# Nanobody substitutions against a Flavobacteriaceae glyoxalase

The target was a protein from Flavobacteriaceae annotated as a glyoxalase, possibly a single domain of it. Its site comprised helical surfaces and adjoining loops with many charged side chains, and the binder was a 125-residue nanobody.

Target sequence: MTIKKDIKSRPIINKALVSEIMTSDEKFQNATLRPIIKMKHELLIAYFEHYLAIQKFDFNELSELKKIAFIERAFSKDIQFRSEVKGMIIGHFTLEEFSMYKNFLKESNKRILNIVKERVLSTLTS

Starting nanobody: QVQLVESGGGSVQAGGSLRLSCAASGTTLYRRDVGWFRQAPGKEREGVAALEGFDGDTYYADSVKGRFTVSLDNAKNTVYLQMNSLKPEDTALYYCAARKPTNRDLGEAEHYTYWGQGTQVTVSA

Folding the sequences together gives this model.
């Protein structure tokens, strides 16, 4: 069976194109964060599935409410997991993007985690 | 079991309008990629219009830009295709399709996993 090639370049997201009325952190989110996170979607899902596999329970047997609650808790309370997710995204920044990221550090970190969490929720829950 | 059911197809004269509907059951279309594909006799299936559920991006084939609009009604779990200024070249069997979030292009039929049975659109000169 032929393995499909991973997407290795950032996709263009036409609806996320930057506009003059956006705040600087919204511009950074739309121009940098969303394209990188979309590019890495399949790996991020695989990474979270690995995270689930080392838990003491079978995620797939949980109710939908419990699935959502576990995902929310992983993204809010597991400091090591949160740092790993942020690192996977930050590692794709250019030096210029990293310089911009430092101007919005706390907000950018929150946006990274929220965007990835929402992709995990949308993929692994109903 | 996931089902997508199209409606709204039919015959219309060139310049007319039609609105296709696709109701989903067994899954929510919220934050899913959803869209419309078409296949004319003797041609390959092509992407017509699609919505990326997560980032809100859209895809339109060059041949339908400005004439067709895709939209999603989350409360009704239904995706629509508004087709204006129809041309004979738009004649085809139109399919609704959906997929879980991915990083693949919205117009690539290969990566859509849920498909409707299709509804015929015929545009006469």

All structures and binding effects below came from computation, not laboratory measurement. Numbering is sequential along each chain rather than by an antibody scheme. Each variant was compared with the template, the best design up to that point.

## G56D and E110D

In the binder, G56 (CDR2) grazed target K15, and E110 (CDR3) formed a salt bridge with target K4. The G56D/E110D variant was predicted to bind less avidly than the template. It had no reliable pose, so neither substitution could be singled out.

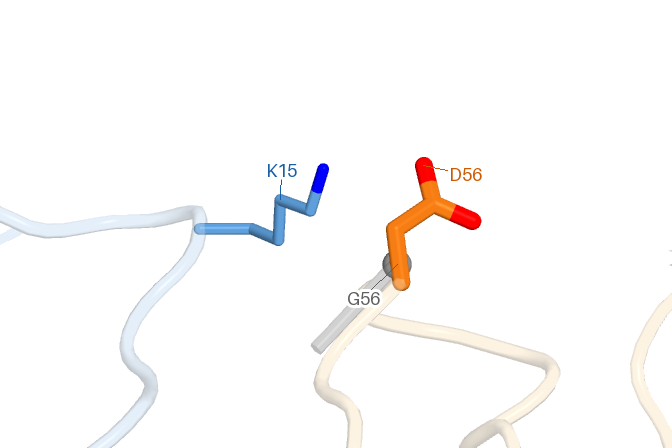
G56D beside target K15, with the old side chain gray, the new one orange and target residues blue. In every panel, a dashed line is a polar contact in that particular model; only those that persist from model to model count as bonds in the text.

## F54W, D57W and N103R

In CDR2, F54 packed against target I115, E118 and R119, while D57 lay against target I13 and N14 and hydrogen-bonded to the backbone of N14 and K15. In CDR3, N103 contacted target I7 and K38 and bonded to the M39 backbone. Introducing F54W, D57W and N103R left predicted binding about steady.

The pose shifted. W54 kept target I115 and E118, W57 made no lasting contact, and R103 packed against target M39 and E42, forming a salt bridge with the latter. Binder D55 lost its salt bridge to target R119. Gains may have offset losses, and the template was retained.

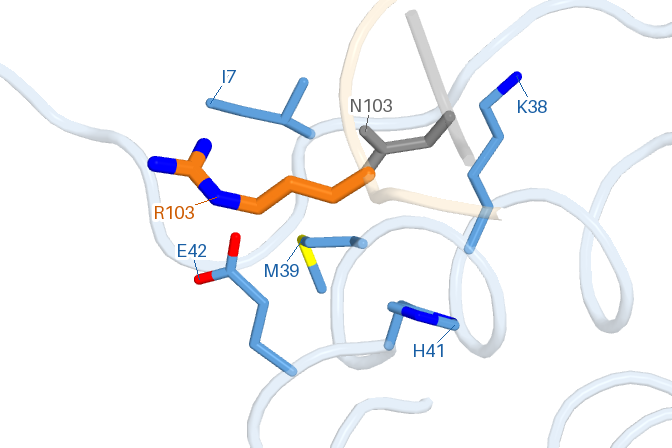
N103R with target I7, K38, M39, H41 and E42.

## D57E, P101L and R104I

D57 held the target backbone at N14 and K15. In CDR3, P101 rested on target S122 and bonded through its backbone to H41, while R104 brushed target K5 and I7. The D57E/P101L/R104I variant was a weaker predicted binder than the template. No dependable pose emerged to explain why.

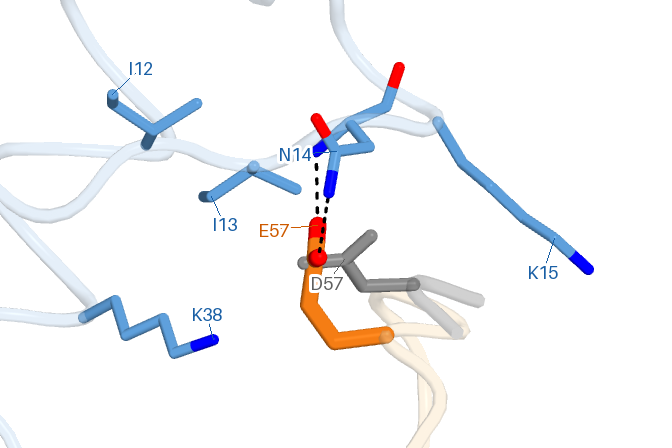
D57E with target I12, I13, N14, K15 and K38.

## N103W

N103 sat against target I7, K38 and M39. The N103W variant was expected to bind far less avidly than the template. Although its pose was uncertain, the loss belonged to this one substitution. A broad, rigid indole may fit poorly where asparagine, and in one variant a flexible arginine, found room.

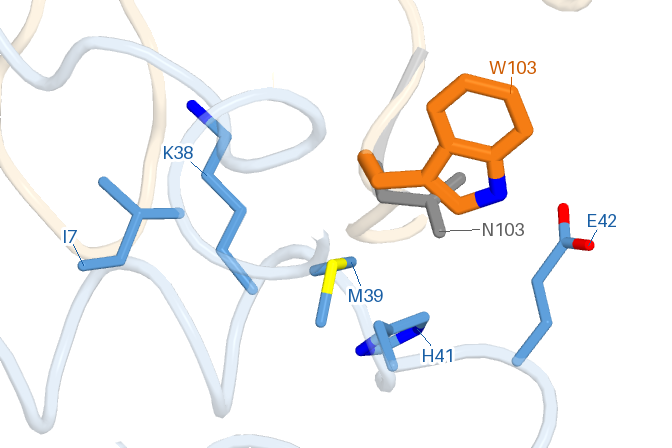
N103W with target I7, K38, M39, H41 and E42.

## T28I, N103R and R104S

T28 (CDR1) grazed target S126, N103 bonded to the target M39 backbone, and R104 lay at the fringe of the site. Introducing T28I, N103R and R104S loosened predicted binding and left no reliable pose. Because N103R had also appeared in a neutral variant, it could not be blamed alone.

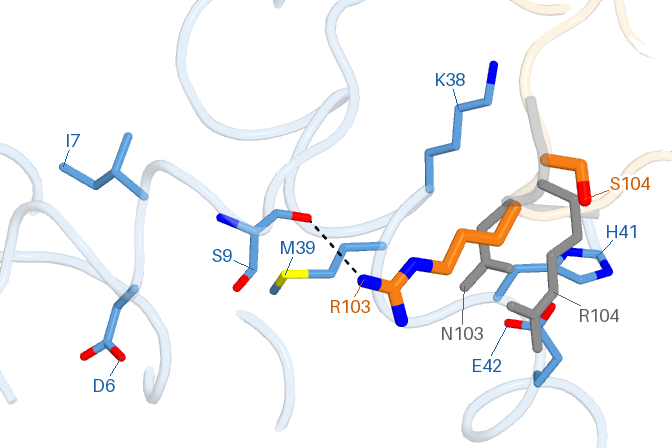
N103R and R104S with target I7, K38, M39, H41 and E42.

## R31Y, D57P and N103D

R31 (CDR1) formed a salt bridge with target E118 and packed against S122, while D57 and N103 each bonded to the target backbone. The R31Y/D57P/N103D variant was a far weaker predicted binder. Its placement was unresolved, but altering contacts in all three CDRs may have removed too much support.

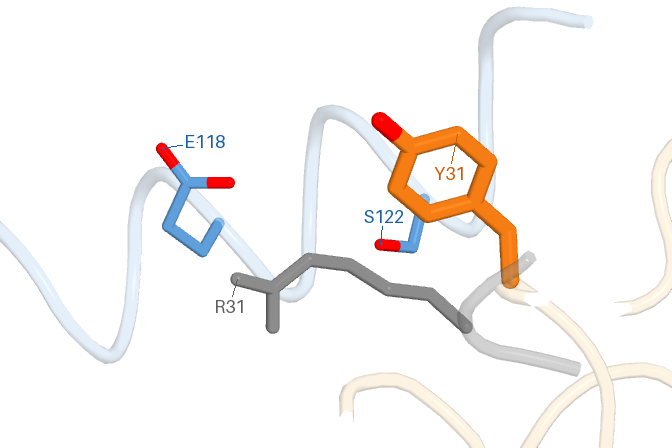
R31Y, overlaid on the template's pose, with target E118 and S122.

## R31E, D57K and E110D

R31 paired with target E118, D57 lay beside target K15, and E110 paired with target K4. The R31E/D57K/E110D variant was predicted to bind far less avidly. No trustworthy pose was found. Both charge reversals could have placed like charges together, although neither was tested alone.

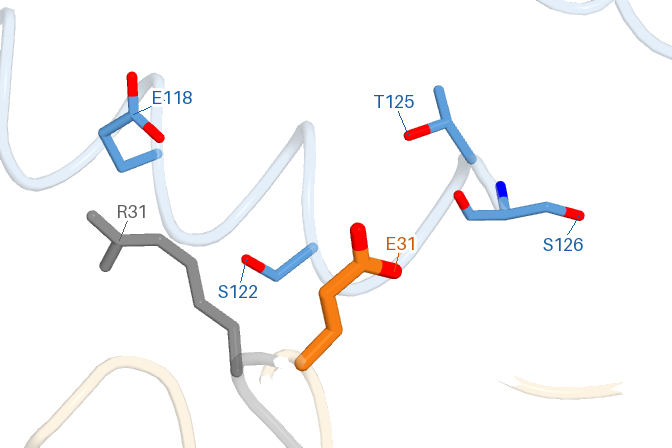
R31E, overlaid on the template's pose, with target E118, S122, T125 and S126.

## R31Y, T58S and T102Y

R31 engaged target E118 and S122, T58 (CDR2) skimmed target N14 and K15, and T102 (CDR3) hydrogen-bonded to target E42. Introducing R31Y, T58S and T102Y gave much looser predicted binding, without a settled pose. Replacement of R31 was a recurring feature of large losses, suggesting that the arginine mattered.

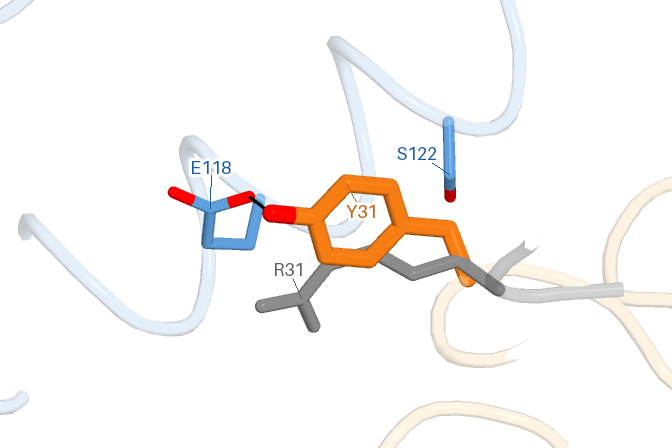
R31Y with target E118 and S122.

## T28S and F54L

T28 lightly touched target S126, and F54 covered target I115, E118 and R119. The T28S/F54L variant was a stronger predicted binder and became the template.

S28 made no persistent contact. L54 packed against target E118, R119 and S122, and binder D55 gained packing against target R34. Leucine may have suited this helical surface better than an aromatic ring, though its effect was not isolated.

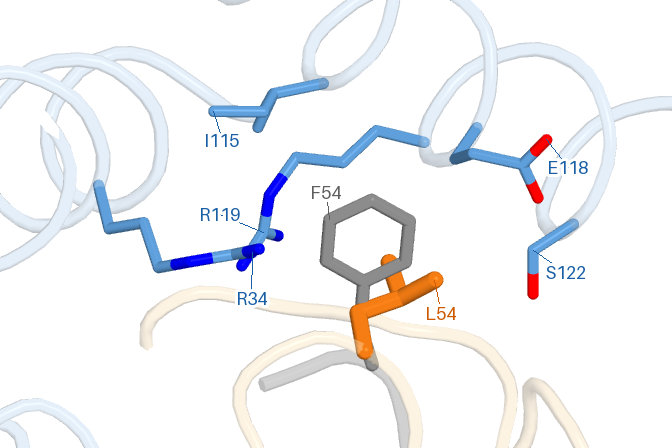
F54L with target R34, I115, E118, R119 and S122.

## D55Y and D57G

In CDR2, D55 packed against target I13 and R34 and formed salt bridges with R34 and R119, while D57 contacted target I13 and bonded to N14. The D55Y/D57G variant was expected to bind about as well as the template, which was kept.

Y55 spread over target I13, R34, K38 and I115, whereas G57 only grazed N14 and K15. Broader packing may have compensated for the lost polar contacts.

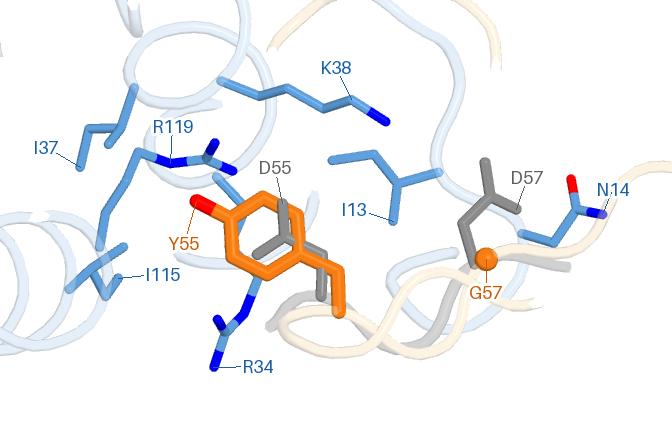
D55Y and D57G with target I13, N14, R34, K38, I115 and R119.

## L54V and D105F

L54 lay against target E118, R119 and S122, and D105 (CDR3) had no stable target contact. Introducing L54V and D105F left predicted binding roughly level, and neither was adopted.

V54 reached only target R119, and F105 remained unengaged. Binder D57 regained a bond to the target K15 backbone. Extensive packing at position 54 therefore seemed dispensable.

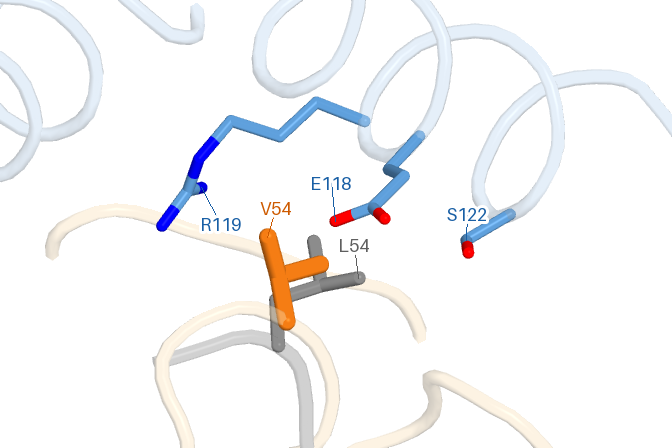
L54V with target E118, R119 and S122.

## R32K, T102S and R104K

In this template, R32 (CDR1) bonded to the target S122 backbone, T102 only skimmed target K38, H41, E42 and R119, and R104 formed a salt bridge with target E42. The R32K/T102S/R104K variant was a stronger predicted binder, and all three substitutions were carried forward.

K104 preserved the salt bridge, K32 and S102 made only marginal contacts, and L54 lost its packing against target S122. The contacts did not explain the gain.

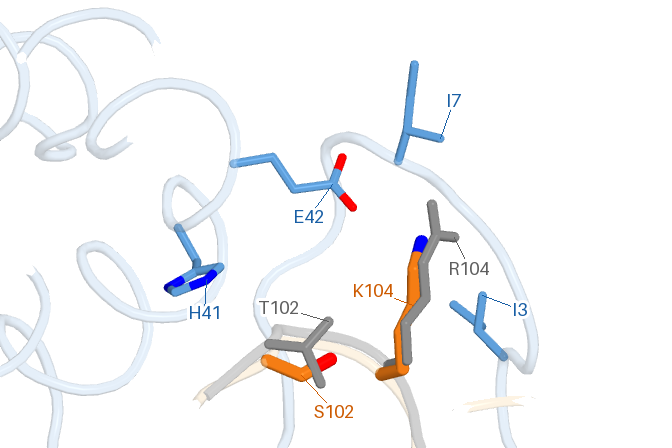
R104K and T102S with target I3, I7, H41 and E42.

## D55N

D55 packed against target I13 and formed salt bridges with R34 and R119. The D55N variant was predicted to bind more avidly and became the template.

N55 packed against target I13 and R34 and hydrogen-bonded to R34, while the backbone of binder R31 gained a bond to target S122. A neutral amide may have kept a polar contact at a lower cost of shedding water. Like the tyrosine variant, this suggested that position 55 did not need a negative charge.

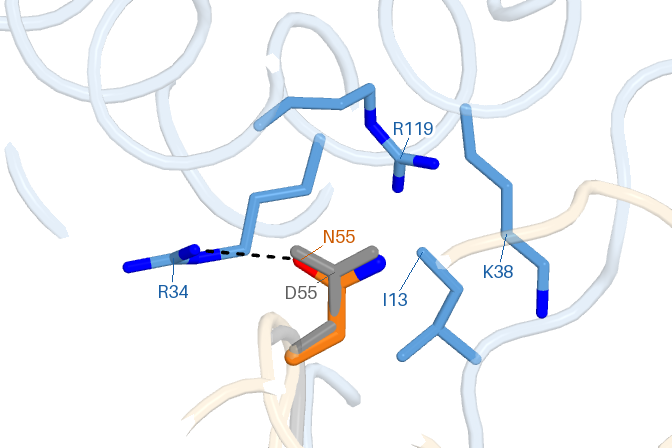
D55N with target I13, R34, K38 and R119.

## S28T, T58W and P101H

S28 brushed target S126, and T58 brushed target N14 and K15. P101 packed against target S122 and T123 and bonded through its backbone to H41. Introducing S28T, T58W and P101H tightened predicted binding, and this variant became the template.

The restored T28 bonded to the target S126 backbone. W58 packed against target K15 and V18, with its backbone bonded to N14. H101 packed against target R119 and S122, with its backbone bonded to H41 and S122. Binder K32 gained bonds to the target backbone at S122 and T125, and R31 gained packing against target L121. These additions apparently outweighed the loss of contacts between binder E52 and target K38 and between binder L54 and target E118, but no single substitution could be credited.

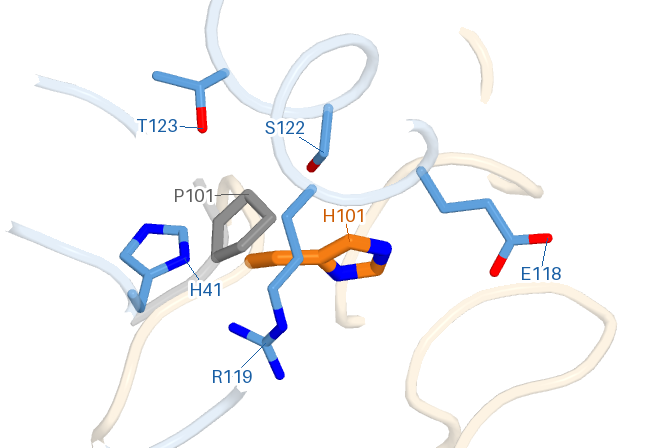
P101H with target H41, E118, R119, S122 and T123.

## R31N and E52Y

R31 now packed against target L121 and bonded through its backbone to S122, while E52 (CDR2) formed a salt bridge with target R119. The R31N/E52Y variant was a far weaker predicted binder and was not adopted. It had no reliable pose. Losing the long arginine side chain, the salt bridge or both may have been responsible.

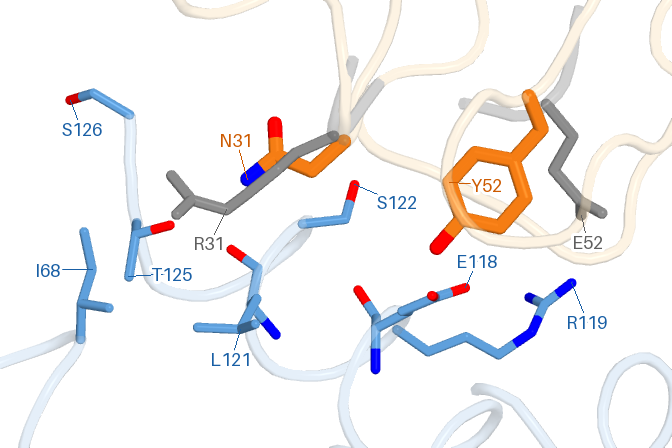
R31N and E52Y, overlaid on the template's pose, with target E118, R119, L121 and S122.

## The resulting design

The best design carried R32K, F54L, D55N, T58W, P101H, T102S and R104K. It was predicted to bind far better than the starting nanobody, with a confidently modelled interface.

Final sequence: QVQLVESGGGSVQAGGSLRLSCAASGTTLYRKDVGWFRQAPGKEREGVAALEGLNGDWYYADSVKGRFTVSLDNAKNTVYLQMNSLKPEDTALYYCAARKHSNKDLGEAEHYTYWGQGTQVTVSA

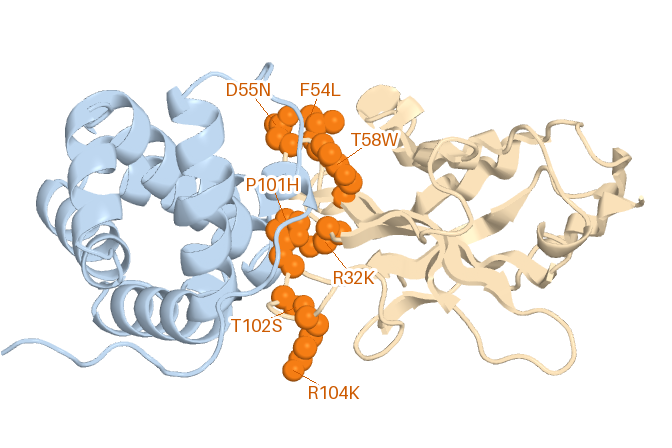
The final complex, with the target pale blue, the binder pale orange and side chains that differ from the start as orange spheres.

## What the predictions favored

The predictions favored a binder that gripped the target's C-terminal stretch from R119 to S126. Binder T28 and K32 supplied hydrogen bonds to the backbone there, R31 and H101 supplied packing, and acidic E52 paired with target R119. Binder K100 added packing against target S122 and T123.

CDR2 held a second patch around target I13 to V18, with neutral, polar N55, backbone-binding D57 and aromatic W58. Leucine at binder position 54, a small serine at 102 and lysine at 104 accompanied gains, while the compact N103 rested against target K38.

The predictions argued against tryptophan at binder position 103 and, less directly, against replacing R31, reversing the charge at 57 or placing tyrosine at 52. Only the effects of D55N and N103W were isolated, so the other preferences remained inferences from combined substitutions.